# Side-chain preferences at an antibody interface with a MmcQ/YjbR family protein

The target is a MmcQ/YjbR family DNA-binding protein from Bacteroidales.

Target sequence: MNIEEFREYCLSMDGVTEKTPFGKFARRYDSILVFYILDHMFCFVDMDDFTSVTVKSTPEEIAEIRNRHLSVSNPLNQSLRHWIQLNLNGDIPDPEIYTLVQRAYTLVQSKYTPKKNP

Starting antibody Fv, numbered sequentially along each chain: VH: QVQLQQSGPRLVRPSQTLSLTCAISGDSVSSTSSLWSWIRQSPSRGLEWLGRTYYDSRWTNDYAVSVKSRITVNPDTSRNQFTLQLNSVTPEDTALYYCARLGYGKTPSYGAFDYWGQGTLVTVSS VL: QSALTQPASVSGSPGQSITISCTGTSSNIGFFDIVSWYQQHPDKAPKVLLYEVSKRPSGVSSRFSGSKSGNTASLTISGLQAEDQADYHCSSLDIDMKWVFGGGTKLTVL

Predicted structure:
């Protein structure tokens, strides 16, 4: 996949917006494109070096992904408890990458969707 | 040189609104290289960032989760100032309140609060 | 409760070096290289000492240095002087583009 195909996929999901939010405050990250649902991040990529996709997840799911695949890394070379970097063109098929992005979207959407209280 | 001058009442009753003003000289509240924040300090919680206003193609506000339901930070370009309104205060809102500039872009202290107001000690008491 | 953990107090003698730690998480200290340190004397507003982990603004003594490893940032003050007696605060950018502070450290120069 290329960056434009990936952007189109993310933006096709209801309520998704994109920003380059980090460069204003953390200038070495000015090429990081972030996708949001309900004003919360669920996914980000480097527009200048589109070799991976980083998704929000749970520690349990991250452990499962690491057990299934070798083409994973720590995002930004940092150990983030709820984020995993999925390296492109490795042992993760593109359809699975799209599935993990969708799971990230659903995870964040369900967490921040206002609930009706009795 | 940038200077921030605070004003506002120092005593507020519970359930009322705390209102403070920060007047800016040596910079513009609409500068695209500056963000304008309110930060408070108490012995029990130390420094606590409350929120900001800034101009980047449009006016944007961001607020700390802890106060998001009660806080408003507004720019006033005609007076070159920005304000804090904190609604429904309780004694836990008693603190020393600061306005501060966060510099970014080509500023001398990128990603730091490089200019601070003098502070306003606000007491919330019945 | 402070998002970043600092020791409540540290002490040292004139001429010594001391280090103040600031421990956060992978969502703040561990995520970006945007950490700042502030010195605060009694009844004064904080004054920036360091930005971007280790950079000094003009006019700040080279006795102040900073570093970061993993989720912990450190301020080191070498050649302690009586005027260094103050409160020291760390701050970091969080992944939600909001700011978090440490609880502060009181430095006593004996």
């Amino acid at each position: 996949m290329n960056i434009e195909e990936f952007r189109e996929y993310c933006l096709s999901m209801d309520g998704v917006t994109e920003k380059t939010p980090f460069g204003k405050f953390a200038r070495r990250y000015d090429s990081i494109l972030v996708f949001y649902i309900l004003d919360h991040m669920f996914c980000f990529v480097d527009m200048d070096d589109f070799t991976s996709v980083t998704v929000k997840s749970t520690p349990e799911e991250i452990a499962e992904i690491r057990n299934r695949h070798l083409s994973v890394s720590n995002p930004l070379n940092q150990s983030l408890r709820h984020w995993i970097q999925l390296n492109l063109n490795g042992d993760i098929p593109d359809p699975e990458i799209y599935t993990l992005v969708q799971r990230a979207y659903t995870l964040v959407q369900s967490k921040y969707t206002p609930k009706k209280n009795p | 040189q940038v200077q921030l001058q605070q004003s506002g009442p120092r005593l507020v009753r519970p359930s009322q609104t705390l209102s403070l003003t920060c007047a800016i000289s040596g910079d513009s509240v609409s500068s695209t290289s500056s963000l304008w924040s309110w930060i408070r300090q108490s012995p029990s919680r130390g420094l606590e960032w409350l929120g900001r206003t800034y101009y980047d193609s449009r006016w944007t506000n961001d607020y700390a989760v802890s106060v998001k339901s009660r806080i408003t930070v507004n720019p006033d370009t005609s007076r070159n100032q920005f304000t804090l309104q904190l609604n429904s205060v309780t004694p836990e809102d008693t603190a020393l309140y600061y306005c501060a500039r966060l510099g970014y872009g080509k500023t001398p202290s990128y990603g730091a609060f490089d200019y601070w107001g003098q502070g306003t000690l606000v007491t919330v008491s019945s | 409760q402070s998002a970043l953990t600092q020791p409540a107090s540290v002490s040292g003698s004139p001429g010594q070096s001391i280090t103040i730690s600031c421990t956060g998480t992978s969502s703040n200290i561990g995520f970006f290289d945007i950490v700042s340190w502030y010195q605060q004397h009694p009844d004064k507003a904080p004054k920036v000492l360091l930005y971007e982990v280790s950079k000094r603004p003009s006019g700040v003594s080279s006795r102040f240095s900073g570093s970061k490893s993993g989720n912990t940032a450190s301020l080191t003050i070498s050649g302690l002087q009586a005027e260094d007696q103050a409160d020291y605060h760390c701050s970091s950018l969080d992944i939600d583009m909001k700011w978090v502070f440490g609880g502060g450290t009181k430095l006593t120069v004996l």

All structures and outcomes here are computed, and none rests on a measurement.

## The light-chain loops

The first step, light D33→Y, replaces a CDR-L1 aspartate that forms a salt bridge with target R28. The variant is predicted to bind about as well as the starting design, which remains the incumbent, or best design so far. The tyrosine lies against target R28 and makes a backbone hydrogen bond to target Y29, which may offset the lost charge pair.

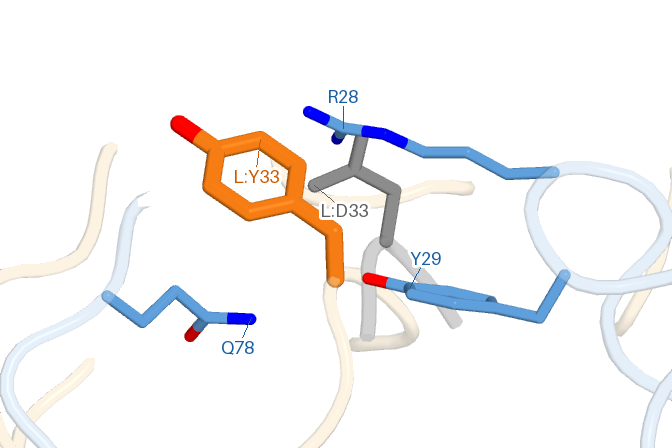
Light D33→Y with target R28, Y29 and Q78, showing the old side chain in gray, the new one in orange and target residues in blue. Each close-up shows one of several predicted models, with close polar atoms joined by dashes; only those that persist from model to model count as bonds in the text.

Light S27→G removes a CDR-L1 side chain that has no stable contact with the target. Predicted binding is essentially unchanged, and the serine stays. Glycine makes no lasting contact either, suggesting that the position contributes little.

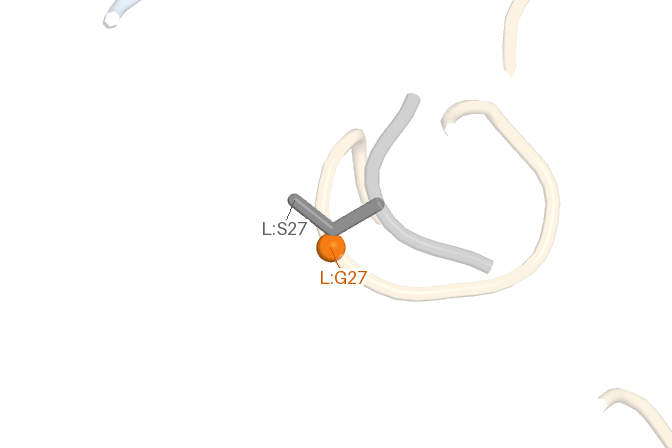
Light S27→G, with no target residue near enough to be drawn.

The next step pairs light S26→Y with light M97→F. The serine touches target L80, while the CDR-L3 methionine rests on target P21, F22 and F25. This variant is predicted to bind worse and is set aside. It cannot be placed reliably on the target, so its contacts are unknown. A rigid ring may fit poorly where flexible methionine sat, but either mutation could be responsible.

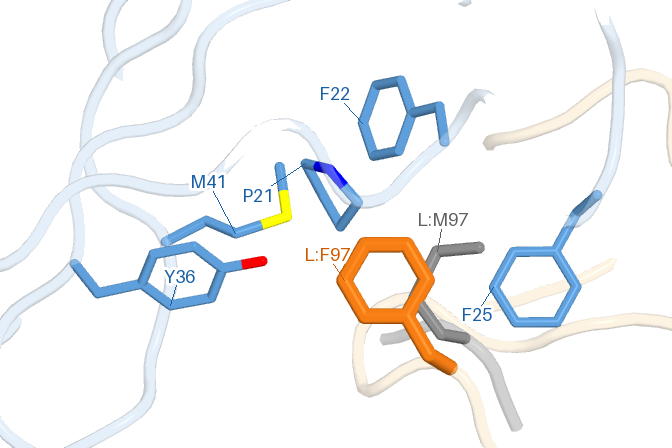
Light M97→F with target P21, F22, F25, Y36 and M41.

Light F32→L alters a CDR-L1 residue that contacts target F22, A26 and Y29. Predicted to bind better, the variant becomes the incumbent. Leucine retains target F22 and Y29 and trades A26 for L76, while light D33 and I34 both gain contact with target Y29. The smaller side chain probably lets the loop settle closer, although some heavy-chain contacts with target K24 and F25 are lost.

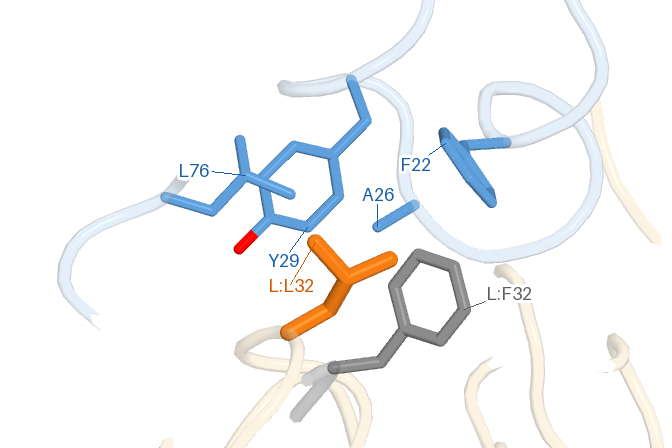
Light F32→L with target F22, A26, Y29 and L76.

Light L32→V further shortens the side chain lying among target F22, Y29 and L76. The result is predicted to bind far worse, so leucine is kept. No dependable model of the complex emerges. Valine, shorter and branched next to the backbone, may fail to fill a space that suits leucine better than the bulkier phenylalanine.

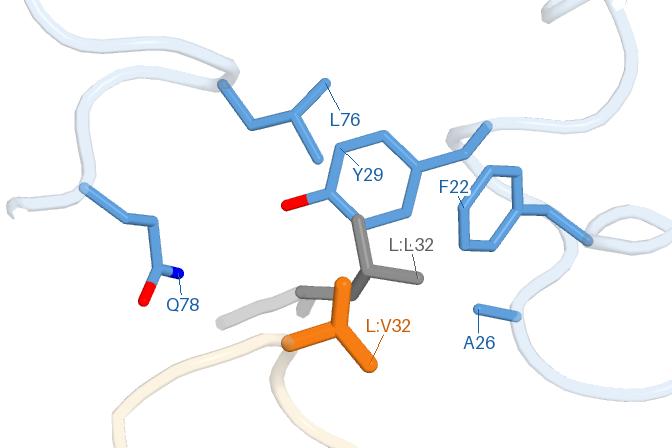
Light L32→V with target F22, A26, Y29, L76 and Q78.

Light S26→W and light I95→E come together, replacing the serine beside target L80 and a CDR-L3 isoleucine against target M41 and W83. The pair is predicted to bind better, and both are carried forward. Tryptophan reaches target K56, R81 and H82. Glutamate still touches target M41 and adds a salt bridge to K56 and a hydrogen bond to W83. An acid plausibly suits this partly polar site, though neither mutation can be credited alone.

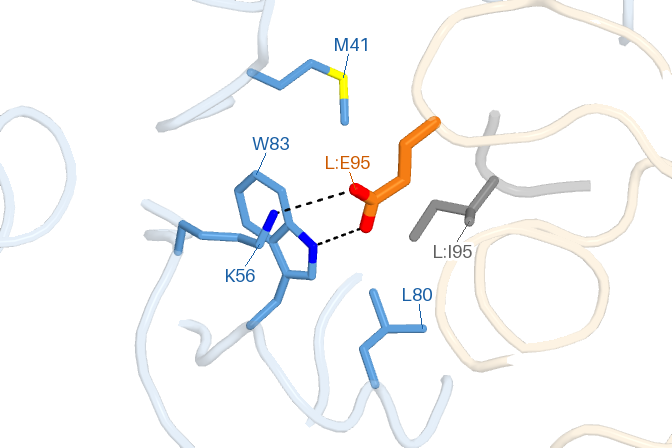
Light I95→E with target M41, K56, L80 and W83.

## CDR-H3 and the neighbouring light-chain surface

Heavy L102→V shortens a CDR-H3 residue resting on target F25. In the same step, light E95→W removes the acid that engages target M41, K56 and W83. The combination is predicted to bind far worse, and the incumbent stands. Valine loses steady contact, tryptophan lodges against target F22, M41 and F44, and the antibody shifts on the target. Lost packing, added bulk or both may account for the decline.

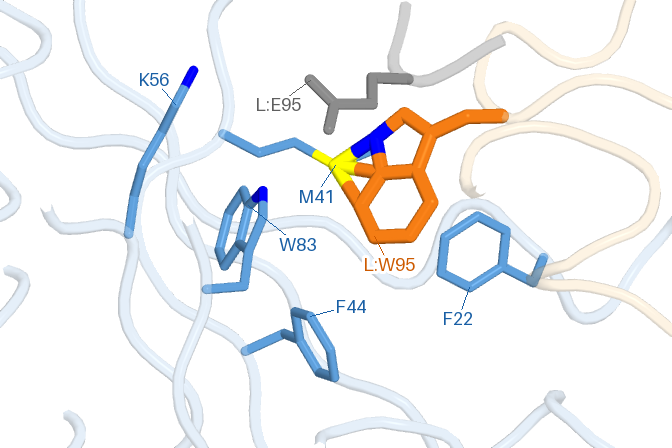
Light E95→W with target F22, M41, F44, K56 and W83.

Heavy Y110→A truncates a CDR-H3 tyrosine that covers target G23, F25, A26 and R27 and hydrogen-bonds to the G23 backbone. The alanine variant is predicted to bind better and takes over as incumbent. Alanine only grazes target F25, while light F31 gains a backbone hydrogen bond to target Q78. These contacts do not readily explain the gain; perhaps the large ring hindered seating elsewhere.

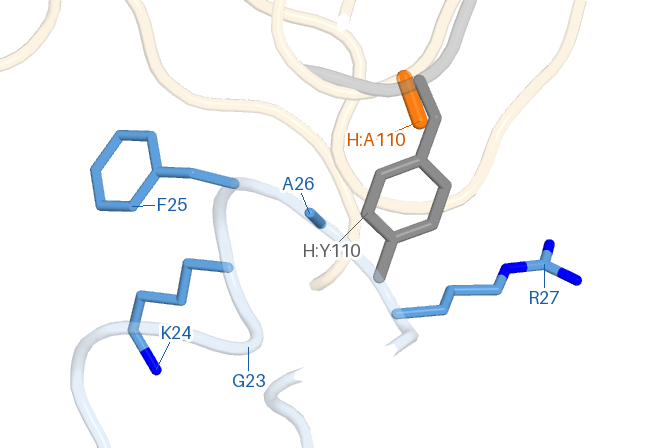
Heavy Y110→A with target G23, K24, F25, A26 and R27.

Light E95→D shortens the acid bonded to target K56 and W83 by one methylene group. It is predicted to bind neither better nor worse, and glutamate is retained. Aspartate lacks both bonds and merely brushes target M41, and light D96 loses its hydrogen bond to target H40. Those particular bonds therefore seem dispensable, although a negative charge near target K56 may still help.

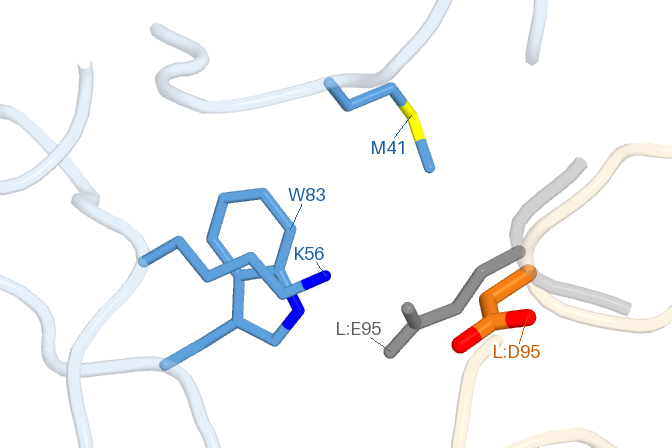
Light E95→D with target M41, K56 and W83.

Another step combines light F31→Y with light D96→T. The phenylalanine sits among target F22, M41, L80 and W83 and has a backbone hydrogen bond to Q78, while the aspartate bonds to target H40. Predicted binding is far worse, and neither mutation is kept. Tyrosine retains only target F22, threonine has no stable partner, and light E95 loses its polar bonds. Since the bond to target H40 was lost harmlessly in the preceding step, a hydroxyl in a hydrophobic pocket is the likelier cause, but the pair does not isolate it.

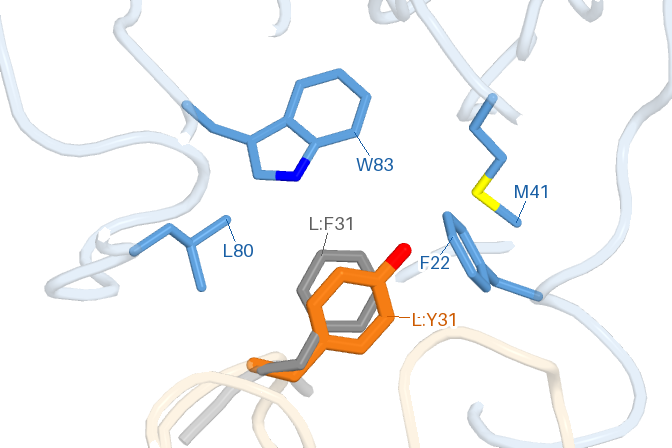
Light F31→Y with target F22, M41, L80 and W83.

## Around target F25 and L80

Heavy L102→P replaces the CDR-H3 leucine that leans on target F25. The variant is predicted to bind far worse, leaving the incumbent in place. Proline makes no steady contact, and new hydrogen bonds elsewhere, including one between the backbones of heavy G111 and target F25, evidently do not compensate. Valine also lost contact here, which suggests that leucine's reach matters. Proline may additionally distort the loop.

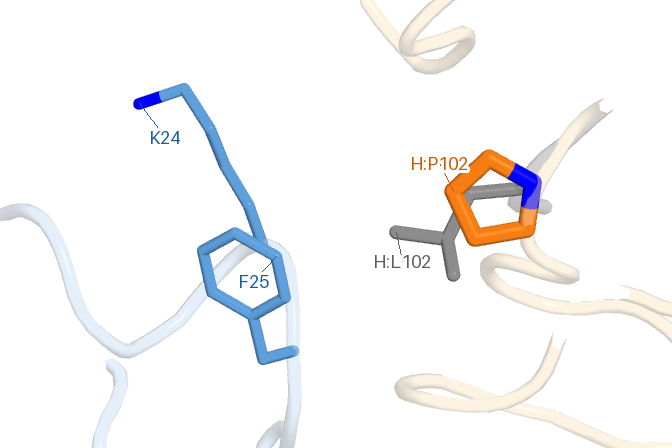
Heavy L102→P with target K24 and F25.

Heavy R52→F changes a CDR-H2 arginine that scarcely meets target F25, and the accompanying light W26→S restores serine where tryptophan now touches target R81. Together they give a design predicted to bind better, which becomes the incumbent. Phenylalanine has no stable target contact, while serine touches target L80 and hydrogen-bonds to the R81 backbone. Heavy Y54 and D56 release target K24, but heavy G105 gains a backbone hydrogen bond to it, and heavy Y104 and A110 close on target F25. Closer CDR-H3 packing may underlie the gain, though each mutation's share is unknown.

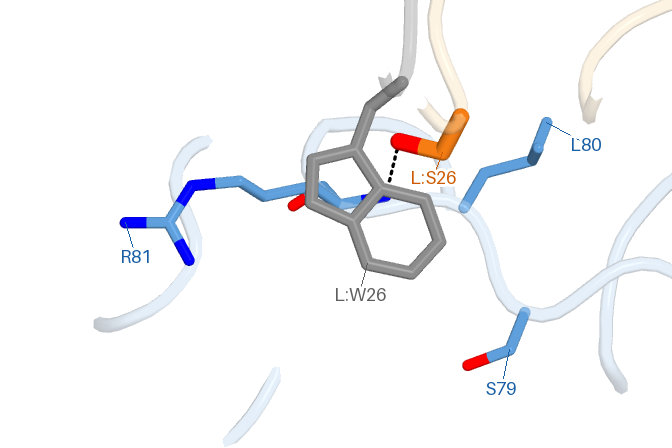
Light W26→S with target S79, L80 and R81.

In CDR-L3, light M97→A trims the methionine spanning target P21, F22 and F25, while light W99→Y changes another neighbour of target F25. This design is predicted to bind worse and is dropped. Both new residues touch target F25, but alanine misses P21 and F22, and heavy Y104 and A110 lose their hold on target F25. Thinner hydrophobic cover, from either mutation or both, is a likely explanation.

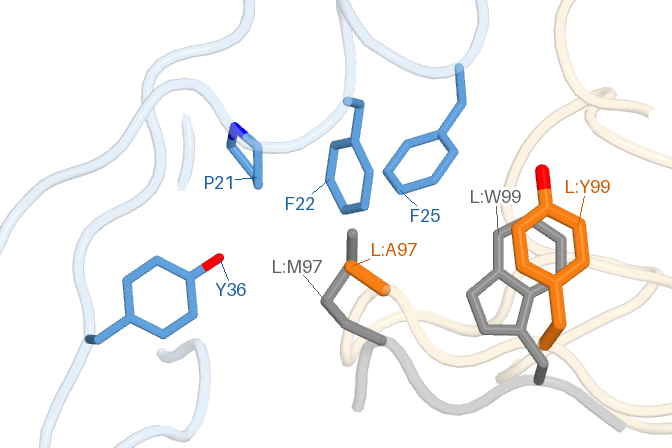
Light M97→A and light W99→Y with target P21, F22, F25 and Y36.

Heavy G111→D adds an acidic side chain at a CDR-H3 position in marginal contact with target F25. The variant is predicted to bind far worse, so glycine remains. Its placement is too uncertain to assign contacts. There may be no room for a charged group beside the aromatic ring, or the loop may need glycine's backbone freedom.

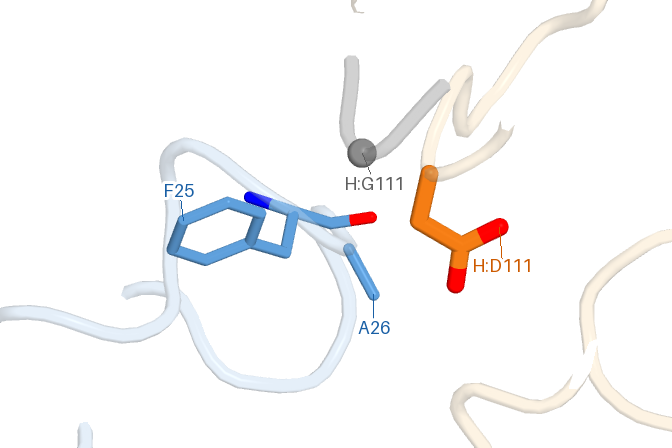
Heavy G111→D with target F25 and A26.

## The interface as a whole

The best design carries heavy R52→F, heavy Y110→A, light F32→L and light I95→E. It is predicted to bind far better than the starting design, and its interface is modelled with confidence.

Its sequence: VH: QVQLQQSGPRLVRPSQTLSLTCAISGDSVSSTSSLWSWIRQSPSRGLEWLGFTYYDSRWTNDYAVSVKSRITVNPDTSRNQFTLQLNSVTPEDTALYYCARLGYGKTPSAGAFDYWGQGTLVTVSS VL: QSALTQPASVSGSPGQSITISCTGTSSNIGFLDIVSWYQQHPDKAPKVLLYEVSKRPSGVSSRFSGSKSGNTASLTISGLQAEDQADYHCSSLDEDMKWVFGGGTKLTVL

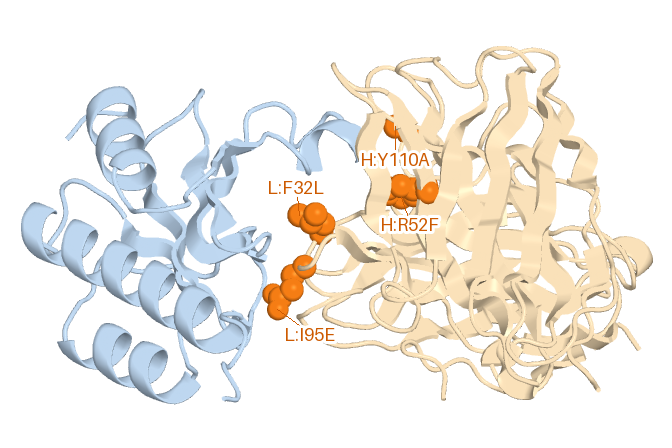
The whole final complex, with the target in pale blue, the binder in pale orange and side chains that differ from the start as orange spheres.

The predictions favor close hydrophobic packing around target F22 and F25. Heavy L35, L102, Y104 and A110 surround target F25 together with light I34, L93, M97 and W99, while light F31, L32 and M97 cover target F22. Fit appears to matter more than bulk: leucine is preferred at light 32 and heavy 102, alanine at heavy 110 and glycine at heavy 111. Light F31, M97 and W99 are also favored, as is heavy F52 with light S26, although this evidence comes only from paired mutations.

Around that core, the favored design places light D33 and E52 near target R28, light E95 near target K56 and light D96 near target H40. These polar contacts look more forgiving, since light 33 accepts tyrosine and light 95 accepts aspartate.

The predictions argue against valine at light 32, proline at heavy 102 and aspartate at heavy 111. Less directly, they also discourage valine at heavy 102, a hydroxyl on light F31, tryptophan at light 95, and either alanine or phenylalanine in place of light M97.